# Side chain by side chain: a minibinder for tRNA(adenine(34)) deaminase

The target was bacterial tRNA(adenine(34)) deaminase.

Target sequence: MNDEHWMRLALNEAEDAYARGDWPTGAVLVQGGQLLGRGQNRQVSQGDPTLHAEPDALRQAFAAHGPAAAQGATLYCTMEPCPMCAGALKLAGVSTLVLALRHATLRRNDLGDYSIERFCTLTGHAMALRDGVLEADYLALRLRWGGDPVHRQG

Starting binder: SKNLSPEEKLERAKKQGRFYLRIEGGGDKIMEELEAWLEKNPEKWTDEGVIEKLVEIILRRLRQ

Folding the sequences together gives this model.
Amino acid sequence: MNDEHWMRLALNEAEDAYARGDWPTGAVLVQGGQLLGRGQNRQVSQGDPTLHAEPDALRQAFAAHGPAAAQGATLYCTMEPCPMCAGALKLAGVSTLVLALRHATLRRNDLGDYSIERFCTLTGHAMALRDGVLEADYLALRLRWGGDPVHRQG
Amino acid sequence: SKNLSPEEKLERAKKQGRFYLRIEGGGDKIMEELEAWLEKNPEKWTDEGVIEKLVEIILRRLRQ
């Protein structure tokens, strides 16, 4: 199966999160053509800003396939991982990251000089990177969502 | 009905685009292009039409 197939599954997770009122991000972990785990953001619905899609997919894979399940695996993420999630990918041993959308496309500037490439260089994480997969589809979802609800005054 | 007036659609599109781009930064030229396009394409002043055009403009301008 190709990158678009797996990214579509991650996008479906992002759509579910969006429909629930959470941030619209999704991820799936794949190795050897097998789906090992899927995850989605739950920050708003569970009141915890650390509940991101990437660790959610990793935790599902560990629960189903053991603590080494992500070693050498490919993670498909709708959105470029933040520094917390990049650390999780390093610790889990993820070897390939495939993205729909990058922080730079959204002109995100709240993470200083962070990029996934710079974080991998900093931490010695030899992770292959591909981007732009289903980018327009995911950007449309982000625009429908309209941004971080925390910025709204109550 | 499911359709707003042209003026209401333009104001909605401006709010959606300006809100999003202010959070993510750097959107004034993108909004100018969107507004100019919507004025020439009033039948596209729907949530779907605005989103589709914003995707096109953003990907063209910000991926250069």
């Amino acid at each position: 199966m190709n990158d678009e197939h797996w990214m579509r599954l991650a996008l479906n997770e992002a759509e579910d999160a969006y429909a629930r009122g959470d941030w619209p991000t999704g991820a799936v972990l794949v190795q050897g053509g097998q789906l090992l785990g899927r995850g989605q953001n739950r920050q708003v619905s569970q009141g915890d800003p650390t509940l991101h899609a990437e660790p959610d997919a990793l935790r599902q894979a560990f629960a189903a396939h053991g603590p080494a399940a992500a070693q050498g695996a490919t993670l498909y993420c709708t959105m470029e991982p933040c520094p917390m999630c990049a650390g999780a990918l390093k610790l889990a041993g993820v070897s390939t990251l495939v993205l729909a959308l990058r922080h730079a496309t959204l002109r995100r500037n709240d993470l200083g000089d962070y990029s996934i490439e710079r974080f991998c260089t900093l931490t010695g994480h030899a992770m292959a990177l591909r981007d732009g997969v289903l980018e327009a589809d995911y950007l449309a979802l982000r625009l429908r969502w309209g941004g971080d609800p925390v910025h709204r005054q109550g | 009905s499911k359709n707003l007036s042209p003026e209401e659609k333009l104001e909605r599109a401006k709010k959606q685009g300006r809100f999003y781009l202010r959070i993510e930064g750097g959107g004034d030229k993108i909004m100018e292009e969107l507004e100019a396009w919507l004025e020439k394409n009033p039948e596209k002043w729907t949530d779907e039409g605005v989103i589709e055009k914003l995707v096109e403009i953003i990907l063209r301008r910000l991926r250069q």

Every structure here was computed rather than measured, so take each effect on binding as a prediction.

## The binder's first and third helices

We began with histidine in place of Leu62, a residue in the binder's third helix that only grazed target Thr105 and Arg107. The outcome was a predicted gain in binding, and the replacement was kept. His62 rested against target Ala104 and Thr105 and hydrogen-bonded to Thr105, which leucine's side chain cannot do. That bond probably helped, although the binder also shifted, bringing its Arg22 to target Gly146 and its Asp28 into a salt bridge with target Arg107.

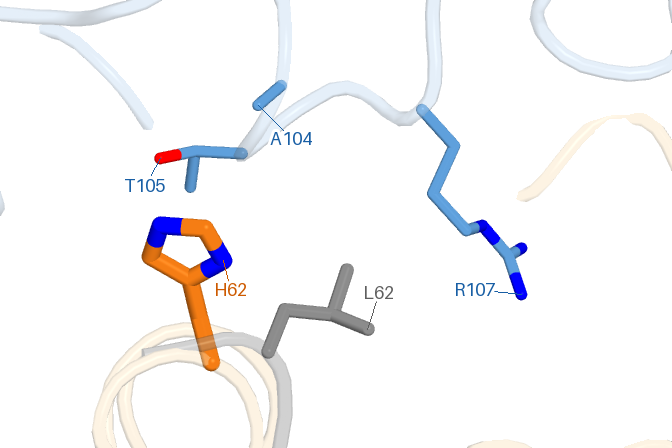
Histidine (orange) in place of Leu62 (gray), with target Ala104, Thr105 and Arg107 in blue. Each close-up shows one of several predicted models, with close polar atoms joined by dashes; the text follows the consensus of the predictions, so the two can differ.

Round two put tryptophan in place of Tyr20, which reached from the first helix to target Leu143 and Arg144. This binder was predicted to hold far more loosely than the best design so far. It had no reliable bound position, perhaps because the larger double ring did not fit.

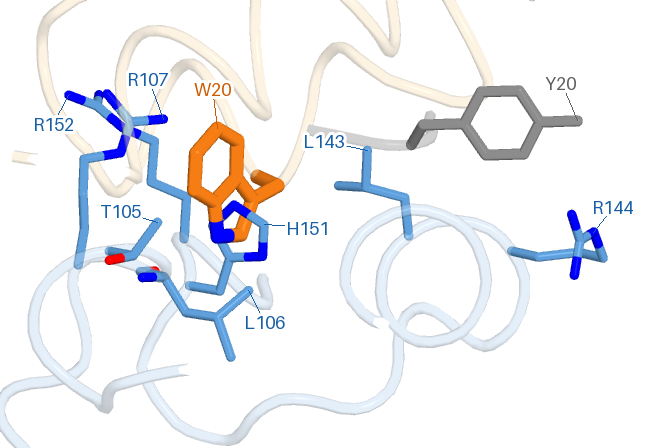
Tryptophan in place of Tyr20, overlaid on the earlier pose near target Leu143 and Arg144.

Next came phenylalanine in place of Leu59, which lay against target Glu135, Ala136 and Leu139. The variant performed far worse in the predictions than the best design so far. No convincing complex emerged, and an aromatic ring may be too bulky against that target helix.

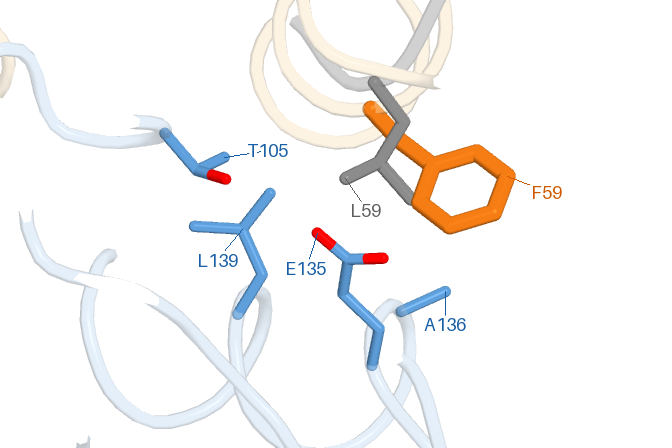
Phenylalanine in place of Leu59, with target Glu135, Ala136 and Leu139.

Round four tried serine in place of Ile58, a partner of target Leu139 and Leu143. Here was a binder that fell far short of the best design so far in computed binding. Its placement was uncertain; a small polar side chain would presumably cover those two leucines poorly.

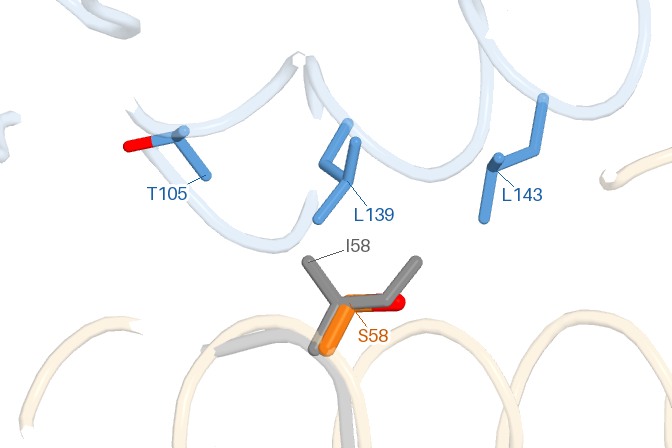
Serine in place of Ile58, with target Leu139 and Leu143.

What about leucine in place of Ile58, facing the same target leucines? The outcome was a large predicted loss, so isoleucine stayed. Again there was no dependable pose. Since leucine matches isoleucine in size and greasiness, the shape of the side chain seemed to matter too.

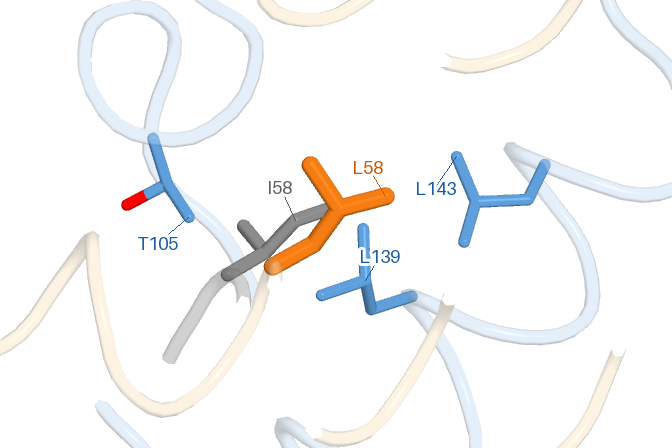
Leucine in place of Ile58, overlaid on the earlier pose near target Leu139 and Leu143.

## The binder's loop and the end of its third helix

Round six combined lysine in place of Arg22 with tyrosine in place of Ile23. Arg22 had hydrogen-bonded to the backbone of target Gly146, while Ile23, in the loop, brushed target Arg152. With this pair, modeled binding was tighter, and both were carried forward. Neither newcomer touched the target much, but the pose shifted: binder Tyr20 reached target Gly147, and binder Asp28 lost its salt bridge. These contacts did not explain the gain, and neither replacement could be credited alone.

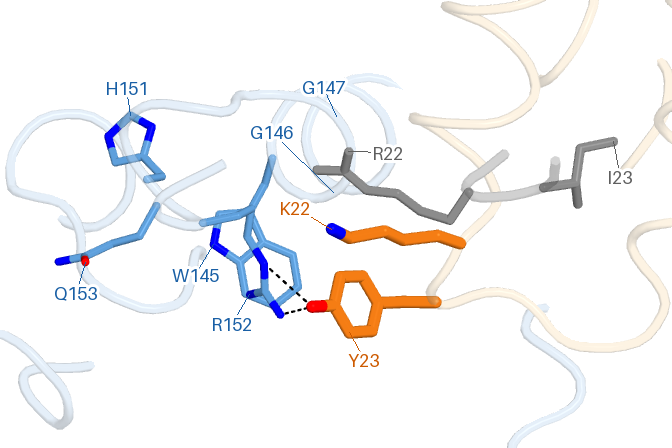
Lysine in place of Arg22 and tyrosine in place of Ile23, with target Gly146, Gly147 and Arg152.

Round seven put leucine in place of His62, which contacted target Ala104 and Thr105. The variant's predicted performance was worse than that of the best design so far. Leucine still met Thr105 but lost the hydrogen bond and the Ala104 contact. New bonds from binder Lys22 and Tyr23 to the target backbone apparently could not compensate.

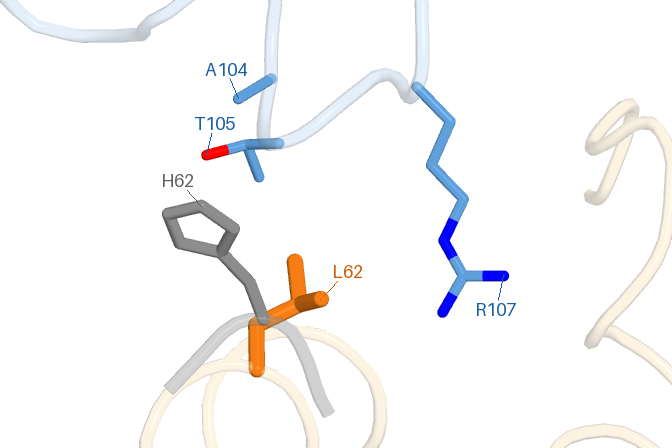
Leucine in place of His62, with target Ala104, Thr105 and Arg107.

Then came isoleucine in place of Gly25, a loop residue that skimmed target Leu106 and Arg107. This gave a binder expected to underperform the best design so far. The pose moved and Ile25 scarcely reached Arg107, so its branched side chain may have constrained the loop while offering little in return.

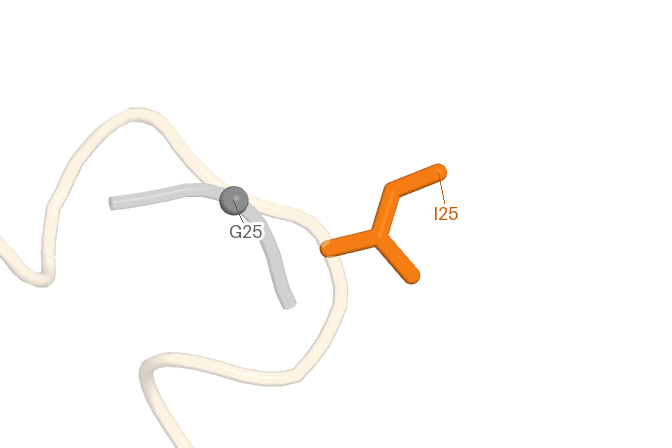
Isoleucine in place of Gly25, with the earlier binder overlaid on the new pose.

Round nine tried valine in place of Leu59, still seated on target Glu135, Ala136 and Leu139. The computed outcome was a loss of binding. Valine only just reached Glu135 and Leu139. Recall the phenylalanine: leucine seemed to be the size this spot favored, and it stayed.

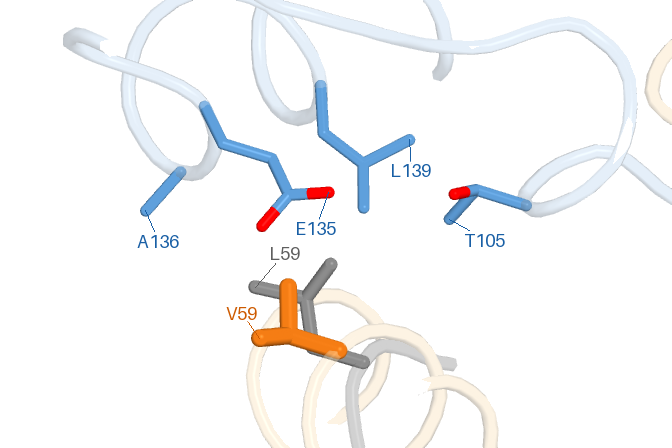
Valine in place of Leu59, with target Glu135, Ala136 and Leu139.

Round ten put phenylalanine in place of Glu24, which made only faint contact with target Leu106. This binder was predicted to grip more tightly and became the best design so far. Phe24 settled against target Leu106 and Arg107, and binder Ile51 regained contact with target Leu143. The ring probably suited the leucine and the arginine's hydrocarbon stem better than a carboxylate did.

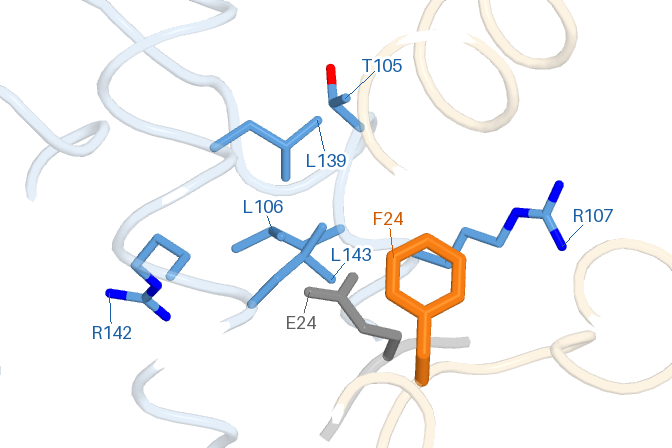
Phenylalanine in place of Glu24, with target Leu106 and Arg107.

## The target surface from Ala136 to Gly147

Next was tyrosine in place of Ile51, which sat in the third helix against target Ala140 and Leu143. The variant fared far worse in modeled binding than the best design so far. No trustworthy pose was found, possibly because the long ring crowded the meeting helices.

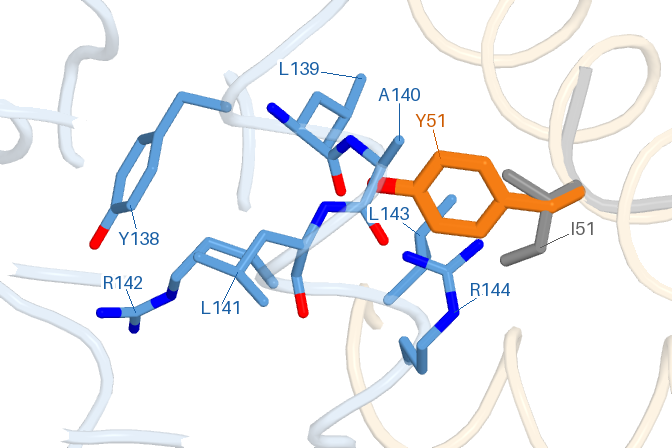
Tyrosine in place of Ile51, overlaid on the earlier pose near target Ala140 and Leu143.

Round twelve paired leucine in place of Tyr23 with tryptophan in place of Arg61. Tyr23 had leaned on target Gly147, and Arg61 had grazed target Arg107. The binder carrying both trailed the best design so far by a wide predicted margin. Leu23 met target Trp145 and Gly146, while Trp61 found no lasting partner. Either replacement, or both, could have been responsible.

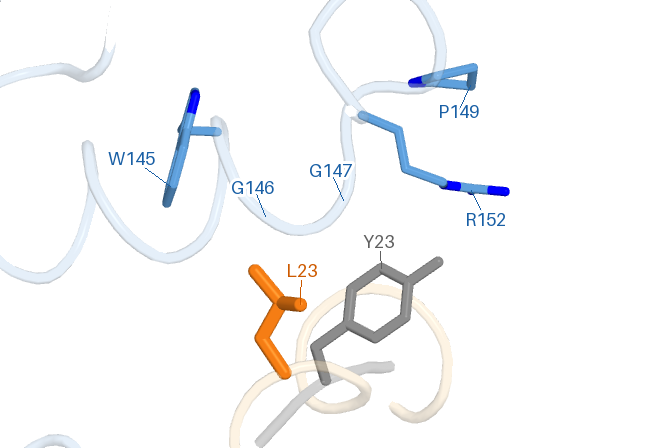
Leucine in place of Tyr23, with target Trp145, Gly146 and Gly147.

Round thirteen tried isoleucine in place of Leu21, a first-helix residue lightly touching target Leu143. The predicted outcome was no real change, and leucine stayed. Isoleucine's contact was equally slight, which probably explained why the swap mattered so little.

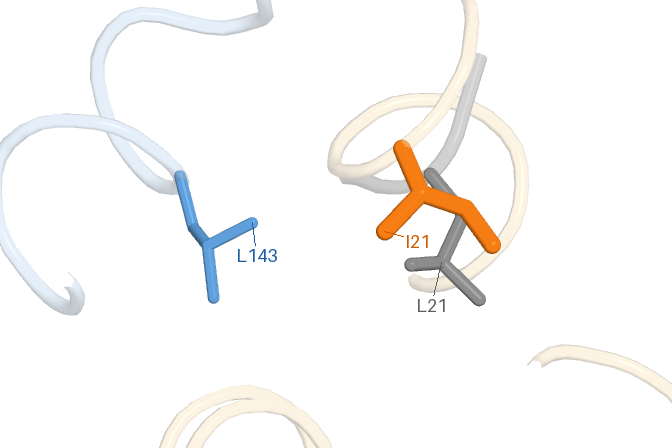
Isoleucine in place of Leu21, with target Leu143.

Then came methionine in place of Val55, which nestled among target Ala136, Leu139 and Ala140. For this binder, the expected hold was far looser. It had no well-defined placement. Alanines let a neighboring helix approach closely, likely leaving too little room for methionine.

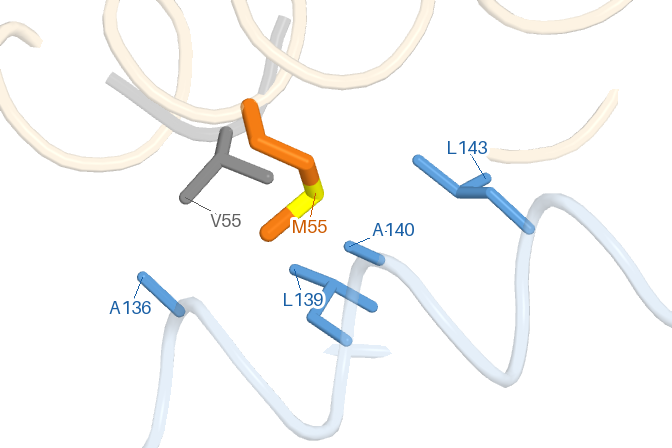
Methionine in place of Val55, with target Ala136, Leu139 and Ala140.

## The target's Arg107 loop and nearby helices

Round fifteen put arginine in place of Gly25, whose backbone by then hydrogen-bonded to target Arg107. The variant performed better in the predictions than the best design so far, and was kept. Arg25 preserved that bond, added one to the backbone of Arg107, and lay along target Arg107 and Asn109. Unlike isoleucine, it offered reach and hydrogen-bond donors, which plausibly outweighed having two positive charges close together.

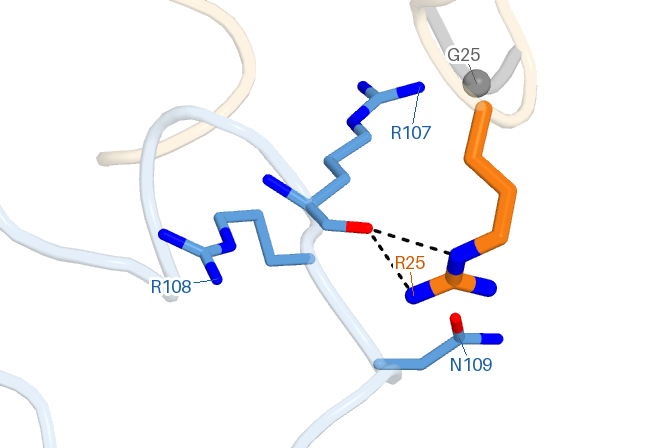
Arginine in place of Gly25, with target Arg107, Arg108 and Asn109.

Round sixteen joined leucine in place of Phe24 with aspartate in place of Val55. Phe24 had covered target Leu106 and Arg107, and Val55 target Ala136, Leu139 and Ala140. Here was a binder computed to greatly underperform the best design so far. No reliable complex formed in the model. Burying aspartate's charge in a nonpolar patch was a likely cause, though losing the ring may have contributed.

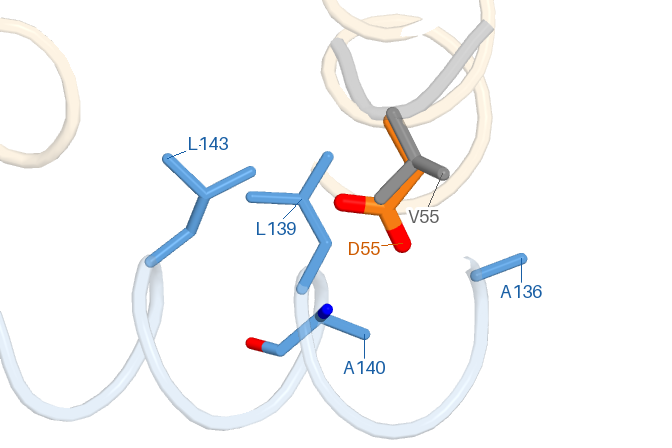
Aspartate in place of Val55, overlaid on the earlier pose near target Ala136, Leu139 and Ala140.

Round seventeen combined tyrosine in place of Lys22, which brushed target Gly146, with leucine in place of His62, which engaged target Ala104 and Thr105. The outcome was a large loss of predicted binding. Tyr22 hardly reached target His151, and Leu62 touched Thr105 without a hydrogen bond. As the pose shifted, binder Arg25 lost its bonds to target Arg107, and binder Tyr20 left target Arg144. Round seven suggested that removing histidine accounted for at least part of the loss.

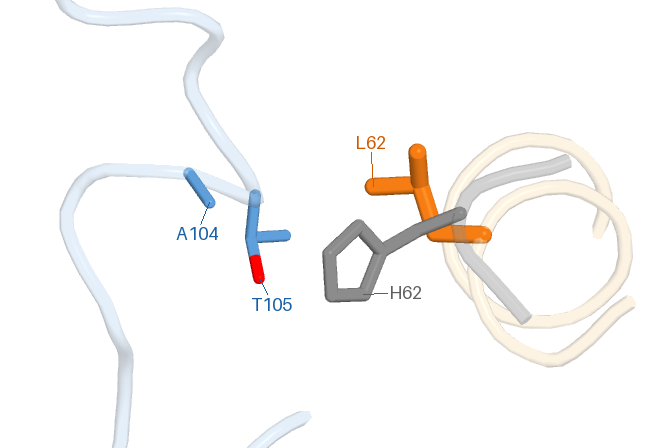
Leucine in place of His62, with target Ala104 and Thr105.

## The whole interface

The best design overall came from round fifteen, carrying the replacements Lys22, Tyr23, Phe24, Arg25 and His62. It was predicted to bind far better than the starting binder, with a confidently modeled interface.

Final binder: SKNLSPEEKLERAKKQGRFYLKYFRGGDKIMEELEAWLEKNPEKWTDEGVIEKLVEIILRRHRQ

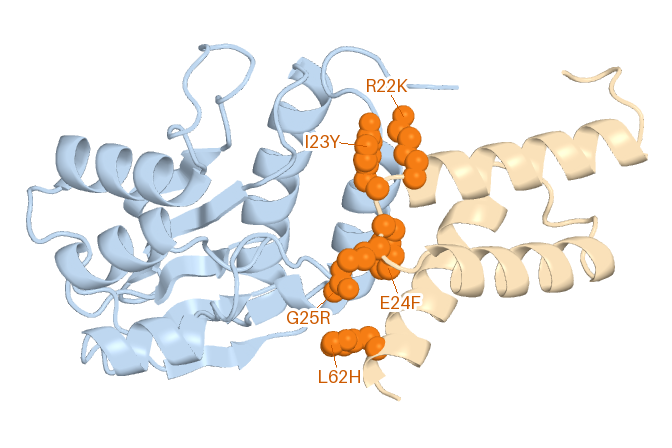
The final complex, with the target pale blue, the binder pale orange and the side chains that differ from the start as orange spheres.

So what did this target want? The predictions favored closely fitted aliphatic side chains on the binder's third helix, with Ile51, Val55, Ile58 and Leu59 against the target helix from Glu135 to Arg144. Around them, binder Tyr20 covered target Leu143 and Arg144, and binder His62 supplied a hydrogen bond to target Thr105. Binder Arg63 formed a salt bridge with target Glu135, though it was never varied.

In the binder's loop, the predictions favored an aromatic ring at position 24 and a long hydrogen-bond donor at 25, both engaging target Arg107. Binder Lys22 and Tyr23 were supported only as a pair.

The models argued against bulkier side chains at binder positions 20, 51, 55 and 59, smaller ones at 58 and 59, polar groups in that nonpolar patch, isoleucine at 25 and leucine at 62. Even exchanging leucine and isoleucine, neutral at the lightly touching position 21, carried a large predicted cost at the closely packed position 58.